# Editing a minibinder against a MmcQ/YjbR family protein

The starting design is a helical minibinder of 83 residues. Its first two helices lie against a largely helical, acidic face of the target, a MmcQ/YjbR family DNA-binding protein from a Chloroflexota bacterium. All structures and effects described here come from computer prediction, and none has been measured.

Target sequence: MNRNDVADLCESLPGSWPDSPWGEDDLVYKLGNRNADGKGGKIFCFVGGGSTGSRPHAISLKADPAIVPALHQQYEAVTFPSYLNKSHWVAITLESDLPDDELEELIVDSYERILSSFSKKQQRLIRGAE

Starting binder sequence: QRYSPSSPYYGEELEALKKEFRALSREIRRAWRELREAAFGSEERARLRALIAALYIERAAVSAEMLAMMSPEERAEWRRSLR

The two are predicted to dock like this:
């Protein structure tokens, strides 16, 4: 999966919306209410810059703290994210040794972990039950 | 000690570890799929999260044994085969 494949998967998830909090090239995907000024929500995937992204490109995901050490041990693709809690977040180098189907599951899991941090009422709104 | 590459047991042990790694990988994928189908806040979801963690830990242990038997060139080839 390349950067565009990750972005496509994130966009397909119910209630997901894009933002660029550090400039137009710093793509993130969020859940929850967007404020009138376009802020708010909670990030479930840091996709990062497209035009300024260096090789290899990396994304950041929230993960189960119980599996984070095993992911680091197993995959060279898994590294420590900048500016995030290293016990609950991982950086993943794309097009590396992490299989695509496992990467998809980790993206969906990050989405669900962030979703579960909202009230049950907000979870229904996010999933599209207006 | 590890088996030497010239040992009659080297190829058999390495292939058994690879088979176990692949079996654990299939179980991890199945458990993730089941987790997505489980209701939020359910006991089944909590059980599946615990199962997934245990499977990752077990697969990491198998991987460590495999990599310890492999040459740097064999490790590189194995990692390419996982993509």
């Amino acid at each position: 999966m390349n950067r565009n494949d990750v972005a496509d998967l994130c966009e397909s998830l119910p209630g997901s919306w894009p933002d660029s909090p550090w400039g137009e090239d710093d793509l993130v995907y969020k859940l929850g209410n967007r404020n009138a000024d376009g802020k708010g929500g909670k990030i479930f995937c840091f996709v990062g810059g497209g035009s300024t992204g260096s090789r290899p490109h990396a994304i950041s995901l929230k993960a189960d703290p119980a599996i984070v050490p095993a992911l680091h041990q197993q995959y060279e693709a898994v590294t420590f994210p900048s500016y995030l809690n290293k016990s609950h977040w991982v950086a993943i180098t794309l097009e590396s040794d992490l299989p695509d189907d496992e990467l998809e599951e980790l993206i969906v899991d990050s989405y669900e972990r962030i979703l579960s941090s909202f009230s049950k009422k907000q979870q229904r709104l996010i999933r599209g039950a207006e | 000690q590890r088996y030497s590459p010239s040992s009659p047991y080297y190829g058999e042990e390495l292939e058994a570890l690879k088979k176990e790694f692949r079996a654990l990988s299939r179980e991890i994928r199945r458990a993730w799929r089941e987790l997505r189908e489980a209701a939020f806040g359910s006991e089944e979801r909590a059980r599946l999260r615990a199962l997934i963690a245990a499977l990752y830990i077990e697969r990491a242990a198998v991987s460590a044994e495999m990599l310890a038997m492999m040459s740097p060139e064999e490790r590189a080839e194995w990692r390419r085969s996982l993509r």

On binder helix 1, R29 and R36 form salt bridges with target D101 and E105, while W32 lies against target I67, E105, L106 and D109. Binder F40, in the following loop, rests on target E112, L115 and Q123. On helix 2, R45 pairs with target E112, Y56 meets target I67, L71 and E102, and R59 reaches target Y75 and E102. Helix 3 adds a salt bridge from R79 to target E76.

Every edit is made in the binder. Each mutant is built on the baseline, the best design so far, and compared with it.

## The two ends of the interface

With R36S, predicted binding holds steady. The arginine on helix 1 bridges to target E105 and touches target V108, whereas the short serine makes no lasting contact. Binder Y56 also loses its hydrogen bond to target E102. The E105 salt bridge appears dispensable, perhaps because water competes well for exposed charges. The baseline is unchanged.

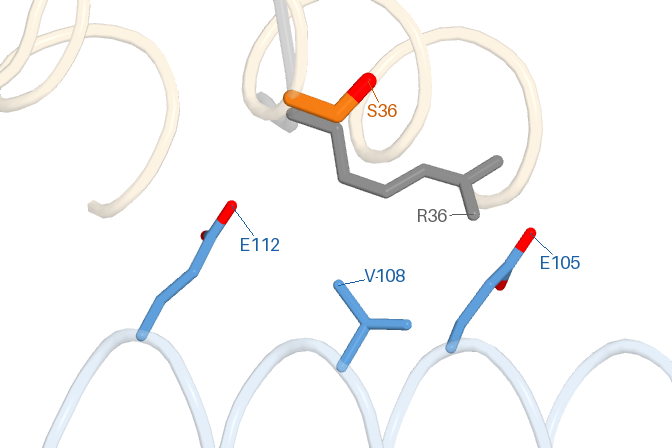
R36S beside target E105, V108 and E112, with the old side chain in gray, the new one in orange and target residues in blue. In every panel, a dashed line is a polar contact in that particular model; only those that persist from model to model count as bonds in the text.

With S63A installed, the design is predicted to be a superior binder. The serine on helix 2 only grazes target Q74, and alanine grazes target Q73 and Q74, so local contacts hardly explain the gain. Alanine favors helices and may steady this one. Farther away, binder F40 reaches target R127 and binder R49 pairs with target E112, while binder R79 loses its salt bridge. S63A is carried forward.

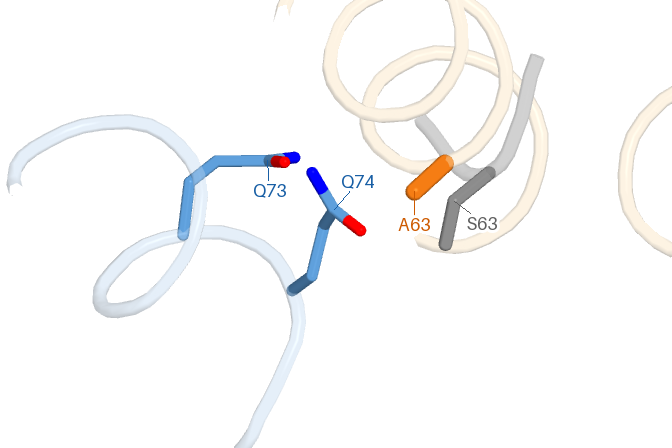
S63A with target Q73 and Q74.

Under R36N/F40Q, the modelled interface becomes much weaker. Asparagine keeps a hydrogen bond to target E105 in place of the salt bridge. In the binder loop, glutamine only brushes target E112 and R127, where phenylalanine lay against both and against target L115. Since position 36 tolerated serine, loss of the ring is the likelier cause, though the edits are not tested separately. The mutant is discarded.

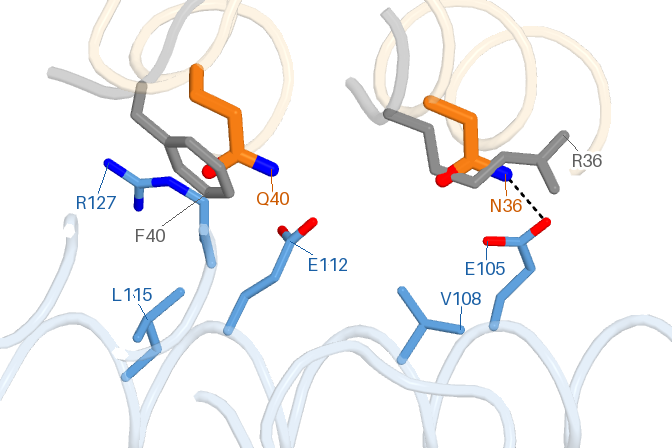
R36N/F40Q with target E105, V108, E112, L115 and R127.

## Helix 2 and its neighbors

Per the model, R45N/A53M severely impairs recognition of the target. Asparagine gives up the salt bridge to target E112 and finds no stable partner. Methionine presses against target A66 and I67, which alanine only skimmed, and at the binder's tail R83 loses a hydrogen bond to the backbone of target E95. The lost charge, crowding by methionine, or both could be responsible. Neither edit is kept.

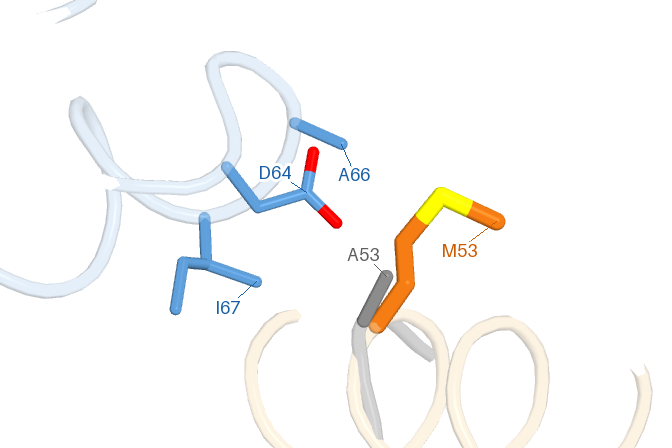
A53M with target D64, A66 and I67.

R29L/A60G is predicted to be affinity-enhancing. On helix 1, leucine keeps the arginine's contact with target D101 and adds target E102, probably lying along the carbon portions of these acidic side chains. On helix 2, alanine's contacts with target A70 and Q74 give way to a hydrogen bond from the glycine backbone to target Q73, and binder R59 settles against target Y75. Removing the methyl group may let the helix approach more closely. The credit cannot be divided, and both edits join S63A in the baseline.

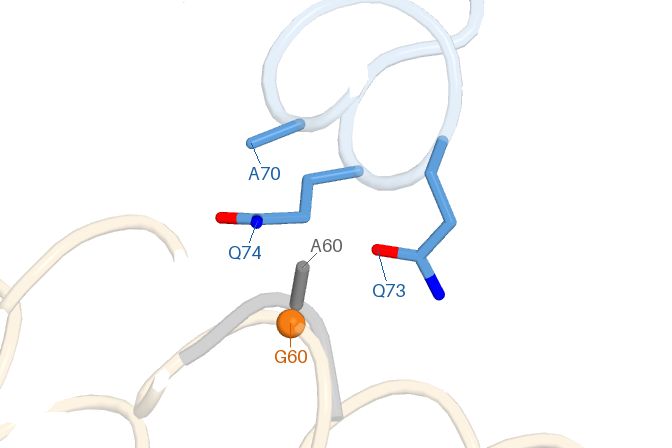
A60G with target A70, Q73 and Q74.

Given G60P/A64D, predicted binding drops sharply. The model cannot place this mutant reliably, so its contacts are unknown. In the baseline, G60 hydrogen bonds to target Q73 and binder A64 lightly touches the same residue. Proline lacks a backbone NH and distorts helices, while aspartate is a poor helix former that brings negative charge toward an acidic target. Either could disturb helix 2, and the baseline stands.

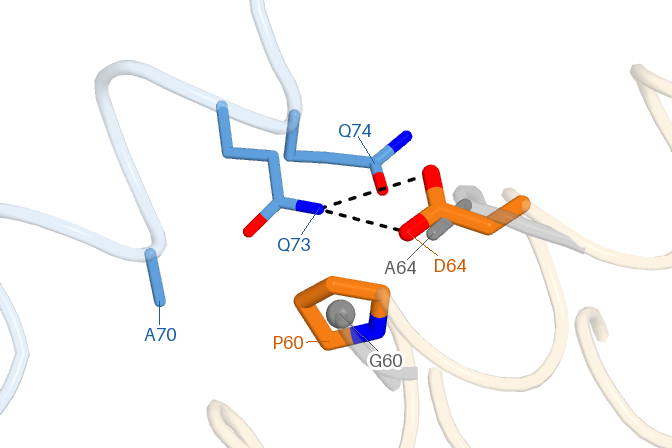
G60P/A64D with target A70, Q73 and Q74.

With A53L/Y56E, predicted binding deteriorates greatly, again without a trustworthy placement on the target. The original tyrosine covers target I67, L71 and E102 and hydrogen bonds to target Q74 and E102. Glutamate would offer little to the hydrophobic pair and could repel E102. Leucine, like methionine earlier, adds bulk near target A66 and I67. Both explanations are plausible, and the mutant is set aside.

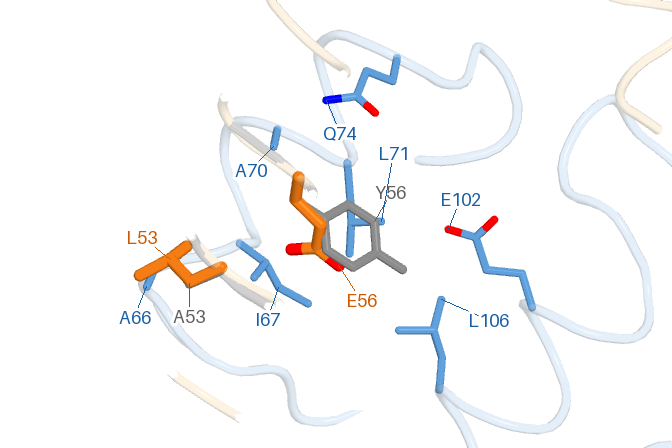
A53L/Y56E laid onto the baseline's pose, with target A66, I67, A70, L71, Q74, E102 and L106.

## The acidic helix and the patch around target Q74

With W32K/R83L installed, the design is expected to be a far inferior binder. Tryptophan on helix 1 spans target I67, E105 and D109, but lysine touches only E105, and binder Y56 loses hold of target E102. At the tail, leucine trades the arginine's hydrogen bonds to the backbone of target E95 and S96 for contact with target D97. A positive charge may be a poor substitute for a broad ring even among acids, although the tail edit could contribute. Both edits are dropped.

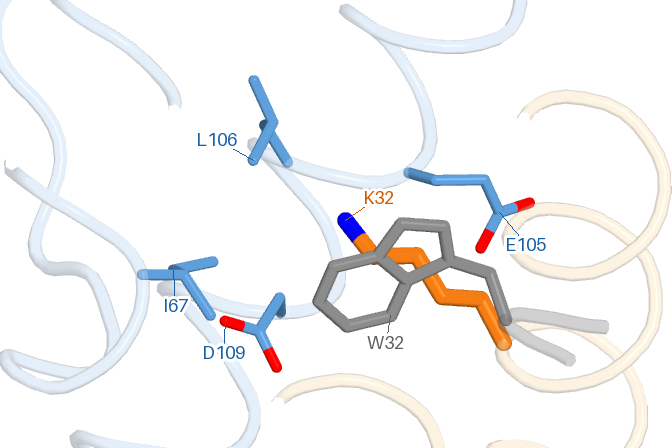
W32K with target I67, E105, L106 and D109.

Under R45H, the predicted interface becomes neither stronger nor weaker. Shorter and mostly uncharged, histidine makes only glancing contact with target E112, and binder F40 slips off target R127. This salt bridge also seems optional, which shifts suspicion for the R45N/A53M result toward the methionine. The baseline keeps R45.

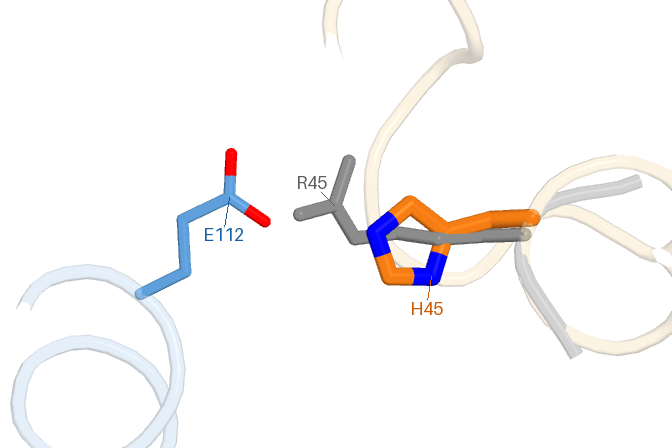
R45H with target E112.

Per the model, L35M/R59H greatly impairs recognition. Position 35 on helix 1 stays marginal, with methionine brushing target E112 as well as D109. On helix 2, histidine keeps a hydrogen bond to target Q74 but loses the arginine's contacts with target Y75 and its salt bridge to target E102. The bond from binder G60 to target Q73 also disappears. These losses point to position 59 without isolating it, and the mutant is not retained.

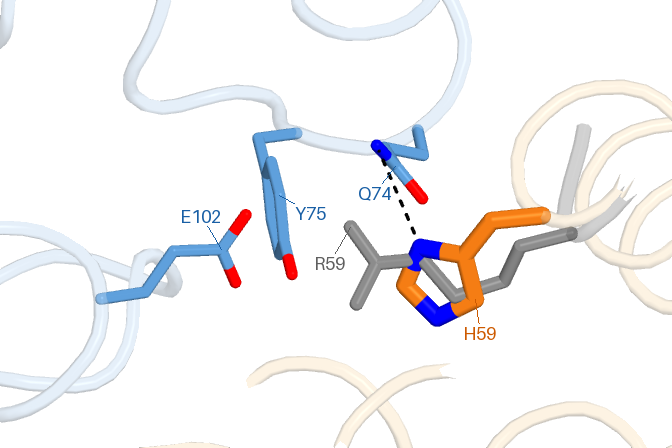
R59H with target Q74, Y75 and E102.

A63R is predicted to be affinity-reducing. Arginine does more locally than alanine, hydrogen bonding to the backbone of target Q73 and leaning on target Q74. However, binder G60 loses its bond to Q73, and binder R59 and L82 no longer rest against target Y75. The long side chain seems to win its contacts at its neighbors' expense, so alanine stays.

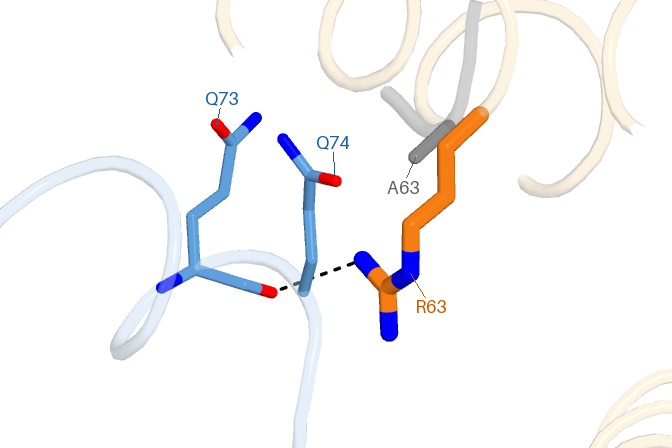
A63R with target Q73 and Q74.

Given R36V/G60V, computed binding falls steeply. Valine at 36 keeps contact with target V108 but loses the E105 salt bridge, a loss tolerated with serine. Valine at 60 meets target A70 and Q73 in place of the backbone hydrogen bond, and binder Y56 and R59 both lose hydrogen bonds to target Q74. A branched side chain here may wedge helix 2 away, making G60V the likelier cause. The baseline is unchanged.

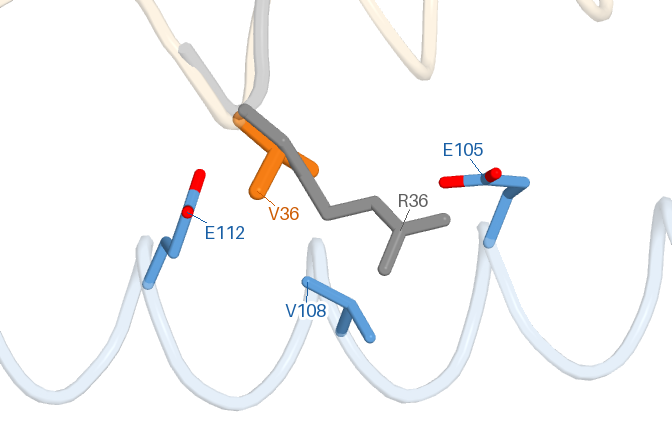
R36V with target E105, V108 and E112.

## Helix 1 and the adjoining loop

With W32K/G60T, predicted binding deteriorates greatly, and no dependable arrangement of the complex emerges. Lysine again removes the ring spanning target I67, E105 and D109, while threonine puts a valine-like branch beside target Q73. Both changes echo earlier losses, but their shares cannot be separated. Neither is adopted.

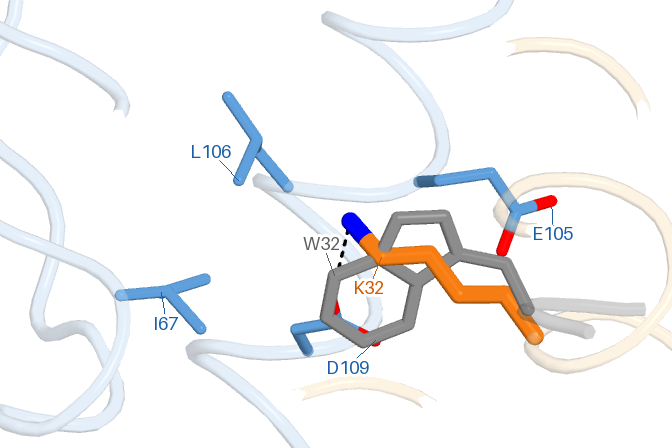
W32K with target I67, E105, L106 and D109.

With L29R/F40E installed, the design is predicted to be an inferior binder. The restored arginine regains its salt bridge to target D101 but gives up contact with target E102. Glutamate in the loop pairs with target R127, yet loses target L115 and sits near the like charge of target E112. The new salt bridges apparently do not repay the lost hydrophobic contact and added repulsion. L29 and F40 remain.

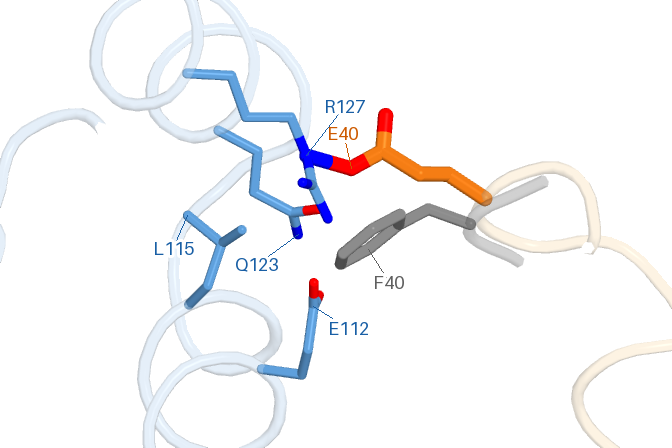
F40E with target E112, L115, Q123 and R127.

Under L29M/L82I, the modelled interface keeps about the same strength. Methionine touches target D101 and E102 as leucine does, and isoleucine on helix 3 preserves the contact with target Y75. Binder G60 loses its bond to target Q73, perhaps offset by new contacts from binder R59, A63 and A64 with target Q73 and Q74. Similar hydrophobic side chains seem to serve at both edited positions, and the baseline holds.

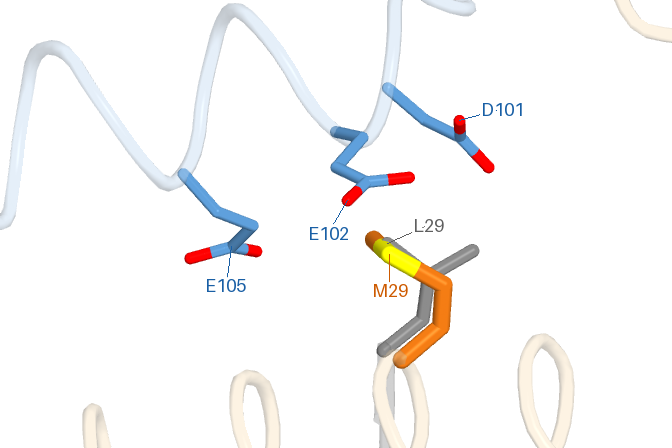
L29M with target D101, E102 and E105.

Per the model, W32L/F40E impairs recognition of the target. Leucine touches only target E105, losing the tryptophan's reach to target I67 and D109. Glutamate leaves the phenylalanine's site and contacts target S116. A new salt bridge from binder R33 to target E105 does not appear to make up for losing both rings, and the mutant is rejected.

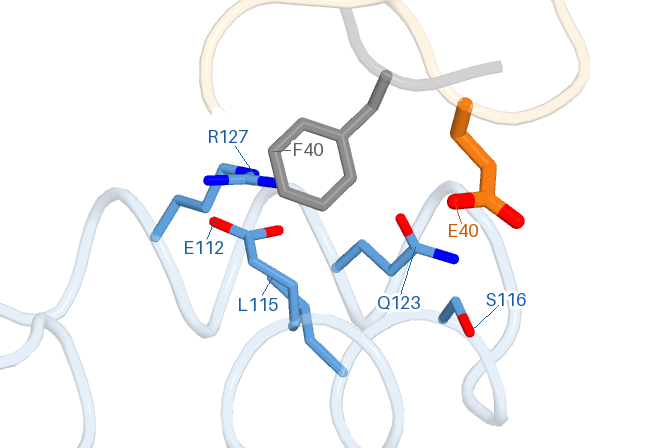
F40E with target E112, L115, S116, Q123 and R127.

## The final design and the target's preferences

The best design overall is R29L/A60G/S63A. It is predicted to bind far better than the starting design, with a confidently modelled interface.

Final binder sequence: QRYSPSSPYYGEELEALKKEFRALSREILRAWRELREAAFGSEERARLRALIAALYIERGAVAAEMLAMMSPEERAEWRRSLR

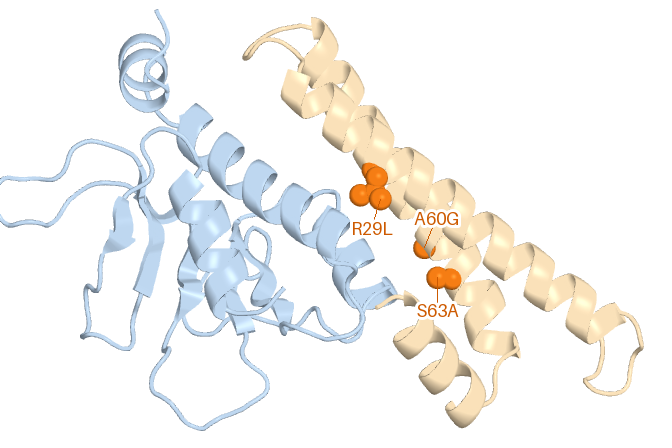
The final complex, with the target in pale blue, the binder in pale orange and side chains that differ from the start as orange spheres.

The predictions favor large aromatic side chains at three binder positions: W32 over target I67, E105 and D109, F40 against target E112, L115 and R127, and Y56 over target I67, L71 and E102. They also favor the long, positive R59, which links target Q74, Y75 and E102. Every mutant replacing one of these fares worse, though each carries a second edit.

Along helix 2, the predictions favor small residues: alanine at 53 facing target A66 and I67, and glycine at 60 and alanine at 63 beside target Q73 and Q74. Leucine or methionine suits binder position 29, and leucine or isoleucine suits 82. The salt bridges from binder R36 and R45 each appear expendable. The changes to avoid are added bulk at 53, 60 or 63, proline within helix 2, and trading an aromatic ring for a charge, especially an acid near target E102 or E112.